Mutating a Minibinder Against Signal Peptidase I

The binder covered a largely hydrophobic surface of signal peptidase I from a Chloroflexota bacterium, formed by strands and loops near the two ends of the target sequence. All structures and binding outcomes described here came from computation, and none was measured.

Target sequence: MFLGGGLTPVRCLGESMRPALEPGDFLLMTSGAPPAENARGAIVCFRDPRSASGRFLLKRVIGLPGESIRASNAVFINGRLQEEPYVATTNLSSHVQARGVNQISAGTYFVMGDNRLESTDSRMFGAIAASEIIGTIKFRYWPFSRIGRL

Starting binder, 92 residues: MKELLEALEKSEKVRKRFKEILLKYFGDPEHWKEILRRFFESLAELTEGGNIEEMIEVVKIIADDKELDEDVRELFRDFIKVLEAKLEEEKQ

This is the structural model for those sequences.
């Protein structure tokens, strides 16, 4: 469901969501965390938990509340390998270490950048609370070559 | 959606400006209809099944983004005019 006027323009500034997002992309986001039925795969904007200045990050929701996740060069949710077409195949062949299984707490989301080698995400700082999510990225409106829903 | 896309494609202002923008920024105006379709189909998914009032609201947000170049913003305003005409048709 969409309620008009609830969209906020944002700019992608970092490289961690390549190739899905490029630095300089013009995006629209809805307020708050994605609905539970649409949460997996959603791209979210949240405050960097490591930053006192409160800079914002864009990452993809990979693990949902209550799930067990093992995330390295491949992602397993509750023991099952996940298809991740948004990750470039070159990120899959050179990764070294699988982290141990993480139990995702209620009300939290495990997030990762699509650019797996160049992303600091839940693999380092853990799952983020839904309350830390300020918006869900829905749409790219510029550049025209890459326009459309996300 | 099919009727909306036809109206947008038949608008001389939309066609001319869209081609000019694609030529200026991407060097190739040839695929403008495909990009137009992708934009509006994606916009319909973002709104409640292509609700025209909601589409207008979204495109106004985009057209008000001052970080976009003015000629790009004008194209989005051209879209708004076609959407407004289509909305008026539906009220009759």
């Amino acid at each position: 469901m969409f309620l008009g006027g609830g969209l906020t323009p944002v700019r992608c500034l970092g490289e961690s969501m390549r190739p899905a997002l490029e630095p300089g992309d013009f995006l629209l986001m809805t307020s708050g965390a994605p609905p539970a039925e649409n949460a997996r795969g959603a791209i979210v904007c949240f405050r960097d938990p490591r930053s006192a200045s409160g800079r914002f990050l864009l990452k993809r929701v990979i693990g949902l509340p209550g799930e067990s996740i093992r995330a390295s060069n491949a992602v397993f949710i509750n023991g099952r390998l996940q298809e991740e077409p948004y990750v470039a195949t070159t990120n899959l062949s050179s990764h070294v270490q699988a982290r141990g299984v993480n139990q995702i707490s209620a009300g939290t989301y495990f997030v990762m950048g699509d650019n797996r080698l160049e992303s600091t995400d839940s693999r380092m700082f853990g799952a983020i609370a839904a309350s830390e999510i300020i918006g869900t990225i829905k749409f790219r409106y510029w550049p025209f070559s890459r326009i459309g829903r996300l | 959606m099919k009727e909306l896309l036809e109206a947008l494609e038949k608008s001389e202002k939309v066609r001319k400006r869209f081609k000019e923008i694609l030529l200026k920024y991407f060097g190739d105006p040839e695929h403008w209809k495909e990009i137009l379709r992708r934009f509006f189909e994606s916009l319909a998914e973002l709104t409640e099944g292509g609700n025209i009032e909601e589409m207008i609201e979204v495109v106004k947000i985009i057209a008000d983004d001052k970080e976009l170049d003015e000629d790009v913003r004008e194209l989005f305003r051209d879209f708004i005019k076609v959407l407004e005409a289509k909305l008026e048709e539906e009220k009759q």

The starting binder laid helix 2, helix 5 and part of helix 3 against target W142 and F144. Helix 3 continued past target F139 to R149, while helix 4 and the following loop covered target F2, L7, P9, R11, F26, L28 and Y141. Each mutant was compared with the parent sequence, the best design up to that point.

Mutant 1. F18V+I35V+E54P left predicted binding about unchanged. The smaller V18 no longer reached target F144, but V35 still did, and P54 stayed against target F2. Binder E45 also lost its salt bridge to target R149. With several other side chains around F144, the contact from position 18 may have been dispensable.

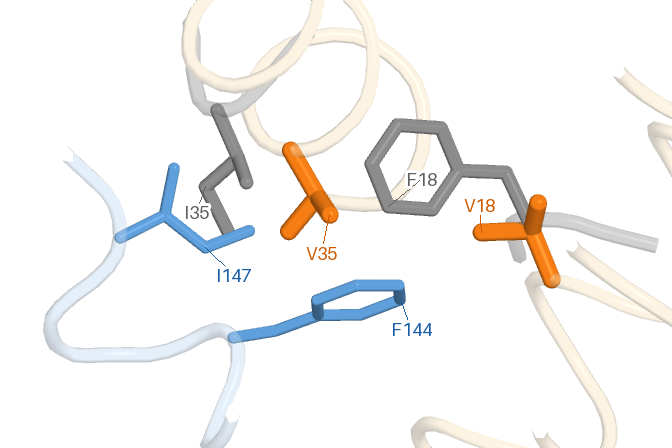
I35V and F18V near target F144 and I147, with old side chains in gray, new ones in orange and target residues in blue. Throughout, dashed lines are the polar contacts of just the one model drawn; the description keeps to bonds found in a majority of the models.

Mutant 2. Provided L22W+Y25H+V72P was present, the binder's modelled hold on the target stayed much the same. W22 still touched target F144, and H25 and P72 still touched target W142. Binder F26 lost target W142 and P143, while binder R38 exchanged its packing on target I147 for a hydrogen bond to the target S145 backbone. The parent sequence was retained.

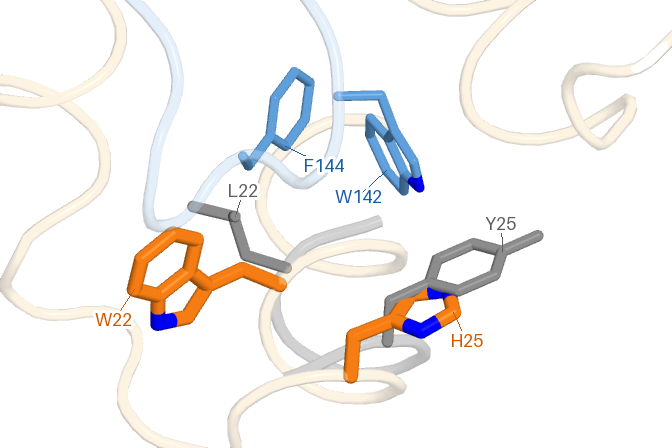
L22W and Y25H near target W142 and F144.

Mutant 3. After T47L+I62M+L68F, the computed affinity was lower. L47 and F68 kept their predecessors' partners, but M62 held only target Y141, where the branched isoleucine had also reached target L28. Binder F39 shifted from target F139 to F144, suggesting that the new shapes had disturbed the hydrophobic packing.

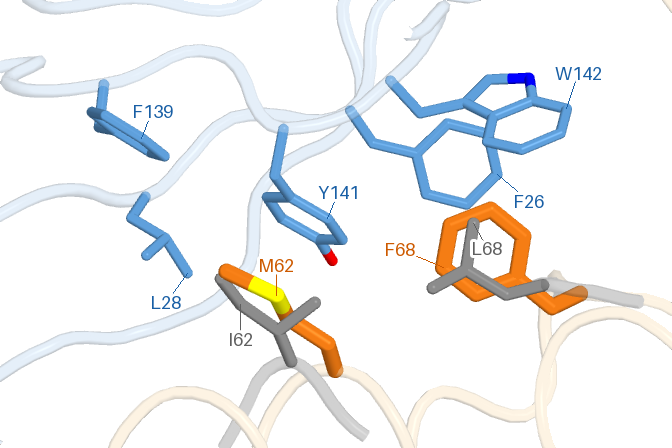
L68F and I62M near target F26, L28, F139, Y141 and W142.

Mutant 4. The I21F+E54Q variant's predicted affinity was far below that of the parent sequence. In helix 2, I21 had touched target W142 and F144; in helix 4, E54 had touched target F2. Neither replacement made a steady contact. The rigid phenyl ring may have fitted poorly where isoleucine had sat, although the two mutations were not separated.

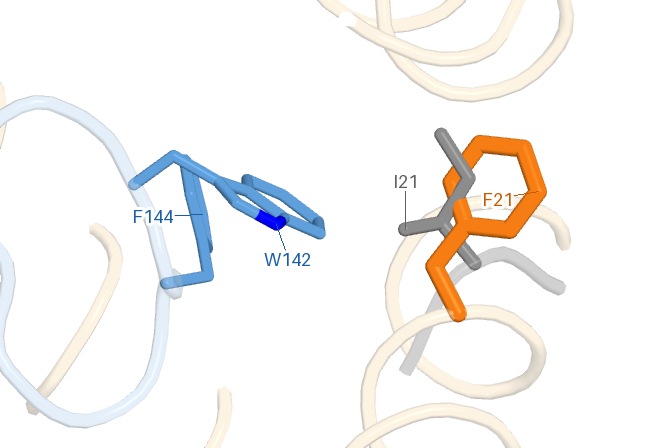
I21F near target W142 and F144.

Mutant 5. Bearing E48W+E54I+L68I, the binder was predicted to bind much less strongly. W48 lost target M1, and I54 touched target L3 instead of F2. In the loop after helix 4, I68 kept target F26 and Y141 but lost W142. Isoleucine branches closer to the backbone than leucine, which perhaps kept it from spanning all three rings.

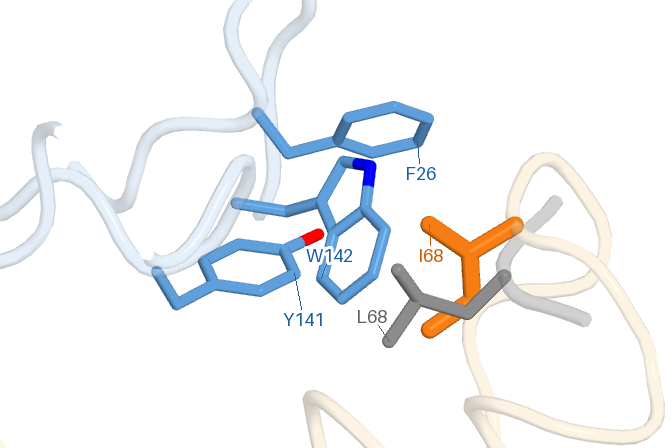
L68I near target F26, Y141 and W142.

Mutant 6. When Y25L+E54I was introduced, the expected affinity fell. L25 still touched target W142, but binder I21 and F26 both lost that residue, and I54 had no steady partner. Thinner coverage of the broad tryptophan ring may have contributed, though binder F26 had lost the same contact in mutant 2 without evident cost.

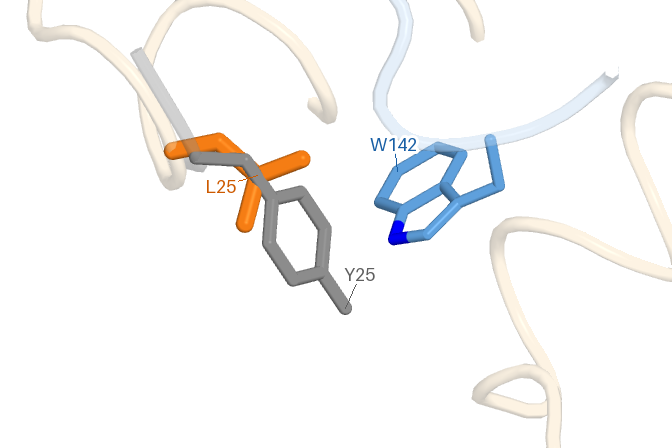
Y25L near target W142.

Mutant 7. F39L+E48I+E67L greatly weakened predicted binding. In helix 3, L39 kept target I147 but exchanged F139 for F144, and I48 lost target M1. L67 lay against target R11 but could not form the salt bridge that glutamate had made. The mutant thus gave up both an aromatic pairing and a charge pairing, and either could have mattered.

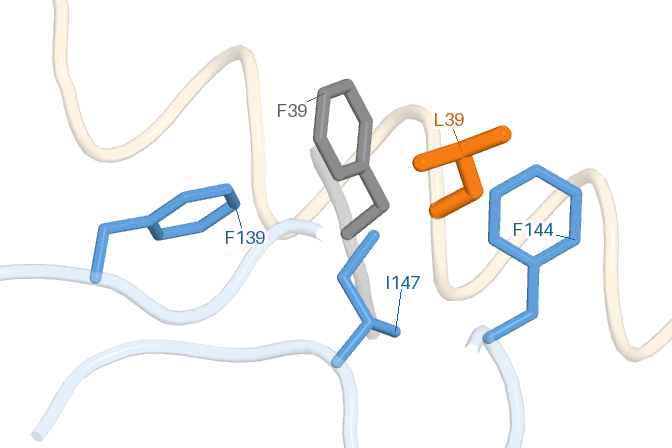
F39L near target F139, F144 and I147.

Mutant 8. With I21M+D65K present, the modelled hold loosened greatly, and the binder could not be placed on the target with confidence. I21 had touched target W142 and F144, while D65 had touched target F26 and hydrogen-bonded to Y141. Lysine reversed the charge in a loop near target R11, so repulsion was plausible, but the new contacts could not be assessed.

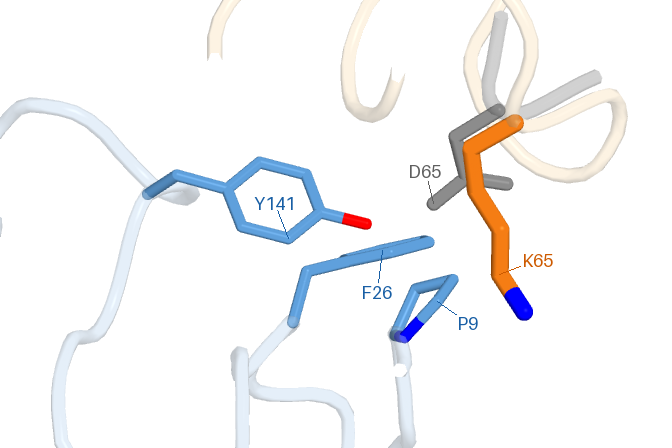
D65K near target P9, F26 and Y141.

Mutant 9. After L46I+E67N, the predicted affinity was lower. I46, in helix 3, retained target F139 but lost K138. The shorter, neutral N67 retained target F26 but lost the salt bridge to R11. As in mutant 7, the result was consistent with a preference for an acid at position 67.

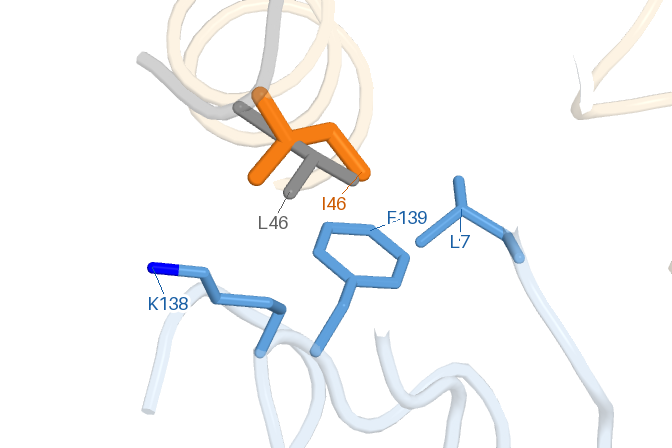
L46I near target L7, K138 and F139.

Mutant 10. Compared with the parent sequence, the F39A+E45A+E67L variant had a far lower computed affinity. A39 lost target F139 and touched F144 and I147, as leucine had done. A45 and L67 still touched target R149 and R11, respectively, but without salt bridges. Nonpolar contact seemed a poor substitute for charge pairing, although the missing ring could also have been responsible.

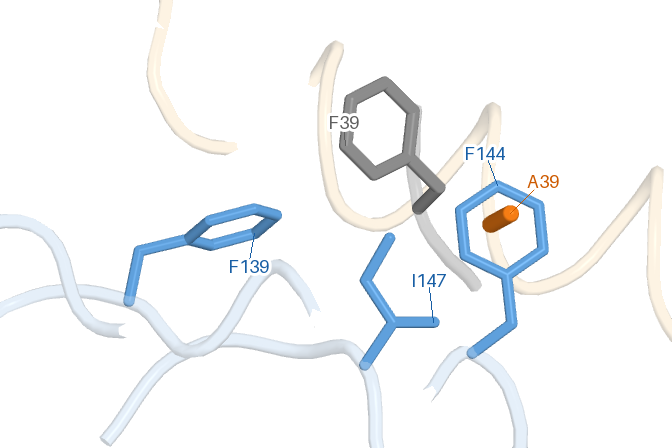
F39A near target F139, F144 and I147.

Mutant 11. Carrying L46A+I62F, the binder was expected to bind far less strongly. A46 lost target K138 and F139 and touched F2 instead. F62 added target F139 to its contacts with L28 and Y141, while binder V58 lost target L7. Extra bulk on helix 4 apparently failed to compensate for the side chain trimmed from helix 3, and may itself have crowded the interface.

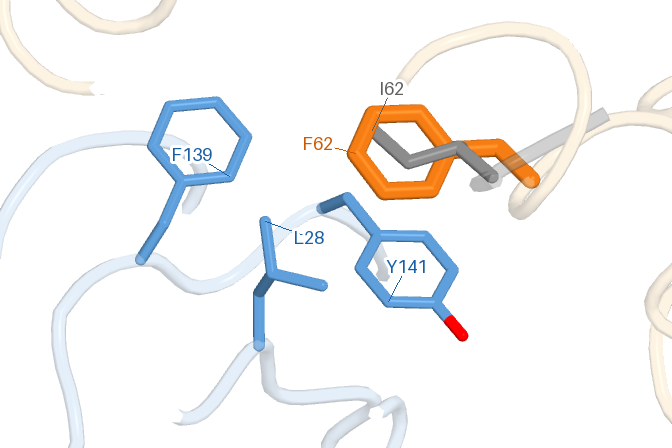
I62F near target L28, F139 and Y141.

Mutant 12. When E45D+E54L was introduced, the predicted affinity rose. D45 preserved the salt bridge to target R149 with a shorter side chain. L54 only grazed target M1, F2 and L3, and binder E48 lost target M1. These contacts did not readily explain the gain. Both mutations were carried forward in the new parent sequence.

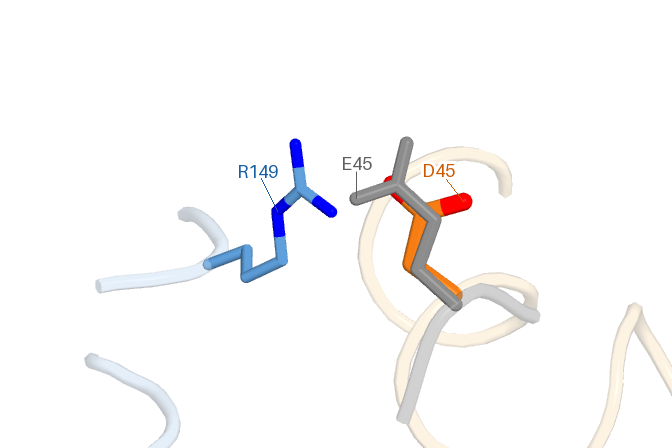
E45D near target R149.

Mutant 13. L5I+S42D+F76Y strengthened predicted binding. Position 5, in helix 1, made no steady target contact before or after. D42 kept the serine's contacts with target F139 and G148, and now also touched R149 and hydrogen-bonded to its backbone. In helix 5, Y76 stayed against target F144 and added a hydrogen bond to the target Y141 backbone, presumably through its hydroxyl. Adding polar bonds while preserving packing probably helped, and all three mutations joined the parent sequence.

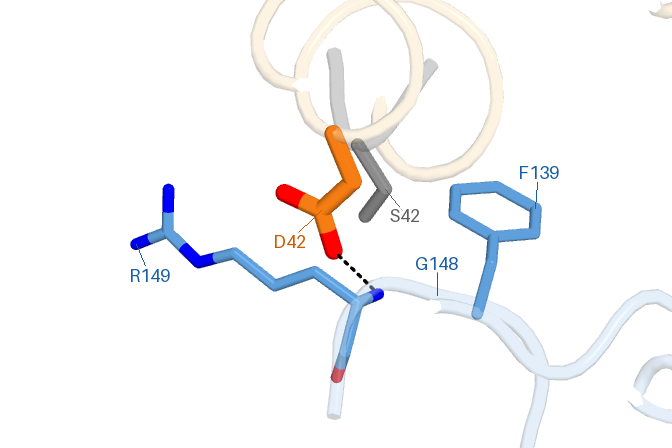
S42D near target F139, G148 and R149.

Mutant 14. Once F26Y+D45Q+D65F was present, the modelled hold loosened. Binder Y26 gained hydrogen bonds to the backbone of target F144 and S145 but lost W142 and P143. Q45 lost the salt bridge to target R149. F65 lay against target P9, R11 and F26 without the aspartate's hydrogen bond to Y141. The new contacts apparently did not repay these losses.

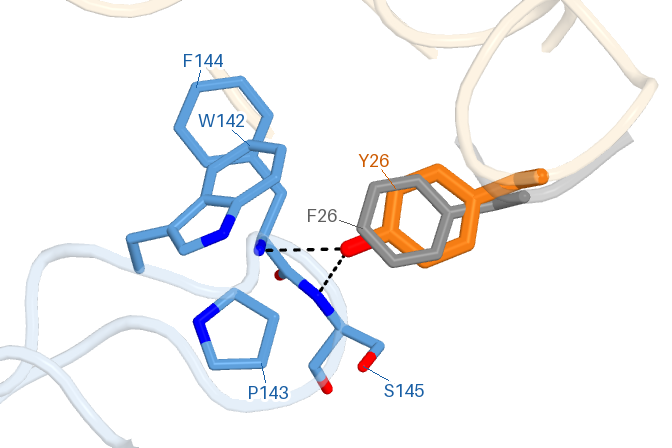
Binder F26Y near target W142, P143, F144 and S145.

Mutant 15. After D42G+D45Q, the computed affinity was lower. G42 only brushed target F139 and R149, and the bond to the R149 backbone was gone. Q45 made a neutral hydrogen bond to R149 in place of the salt bridge. Removing both acids beside this arginine probably cost electrostatic attraction, and glycine may also have destabilized helix 3.

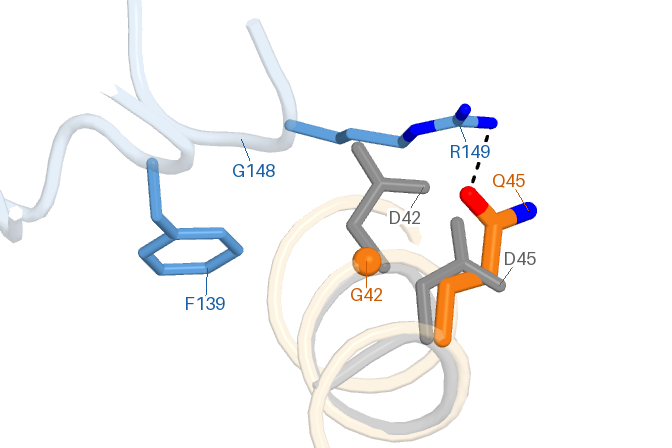
D42G and D45Q near target F139, G148 and R149.

The best design was mutant 13, which differed from the start by L5I+S42D+E45D+E54L+F76Y. It was predicted to bind far better than the starting binder, with a confidently modelled interface.

Final binder: MKELIEALEKSEKVRKRFKEILLKYFGDPEHWKEILRRFFEDLADLTEGGNIELMIEVVKIIADDKELDEDVRELYRDFIKVLEAKLEEEKQ

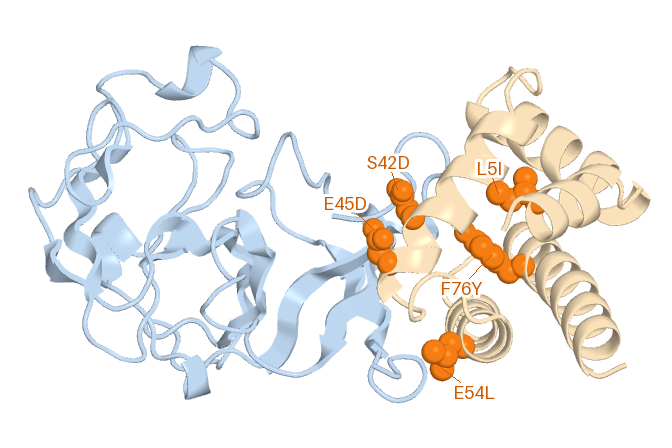
The final complex, with the target in pale blue, the binder in pale orange and the side chains that differ from the start as orange spheres.

Because mutations always came in groups, the preferences at single positions remained inferences. The predictions favored well-fitted hydrophobic side chains over the target's aromatic residues: binder I21, F26 and L68 around target W142, F39 and L46 on F139, and I62 on L28 and Y141. Binder positions 18, 22, 35 and 72 appeared more tolerant, and leucine was the best-placed choice tried at 54, near target F2.

Around this core, the predictions favored acids at binder positions 42 and 45 beside target R149, and at 67 opposite target R11. They also favored hydrogen bonds to target Y141 from binder D65 and Y76. They argued against removing those acids, placing lysine at 65, shrinking the side chains at 39 and 46, or changing the shapes at 21, 62 and 68, even for other hydrophobic residues.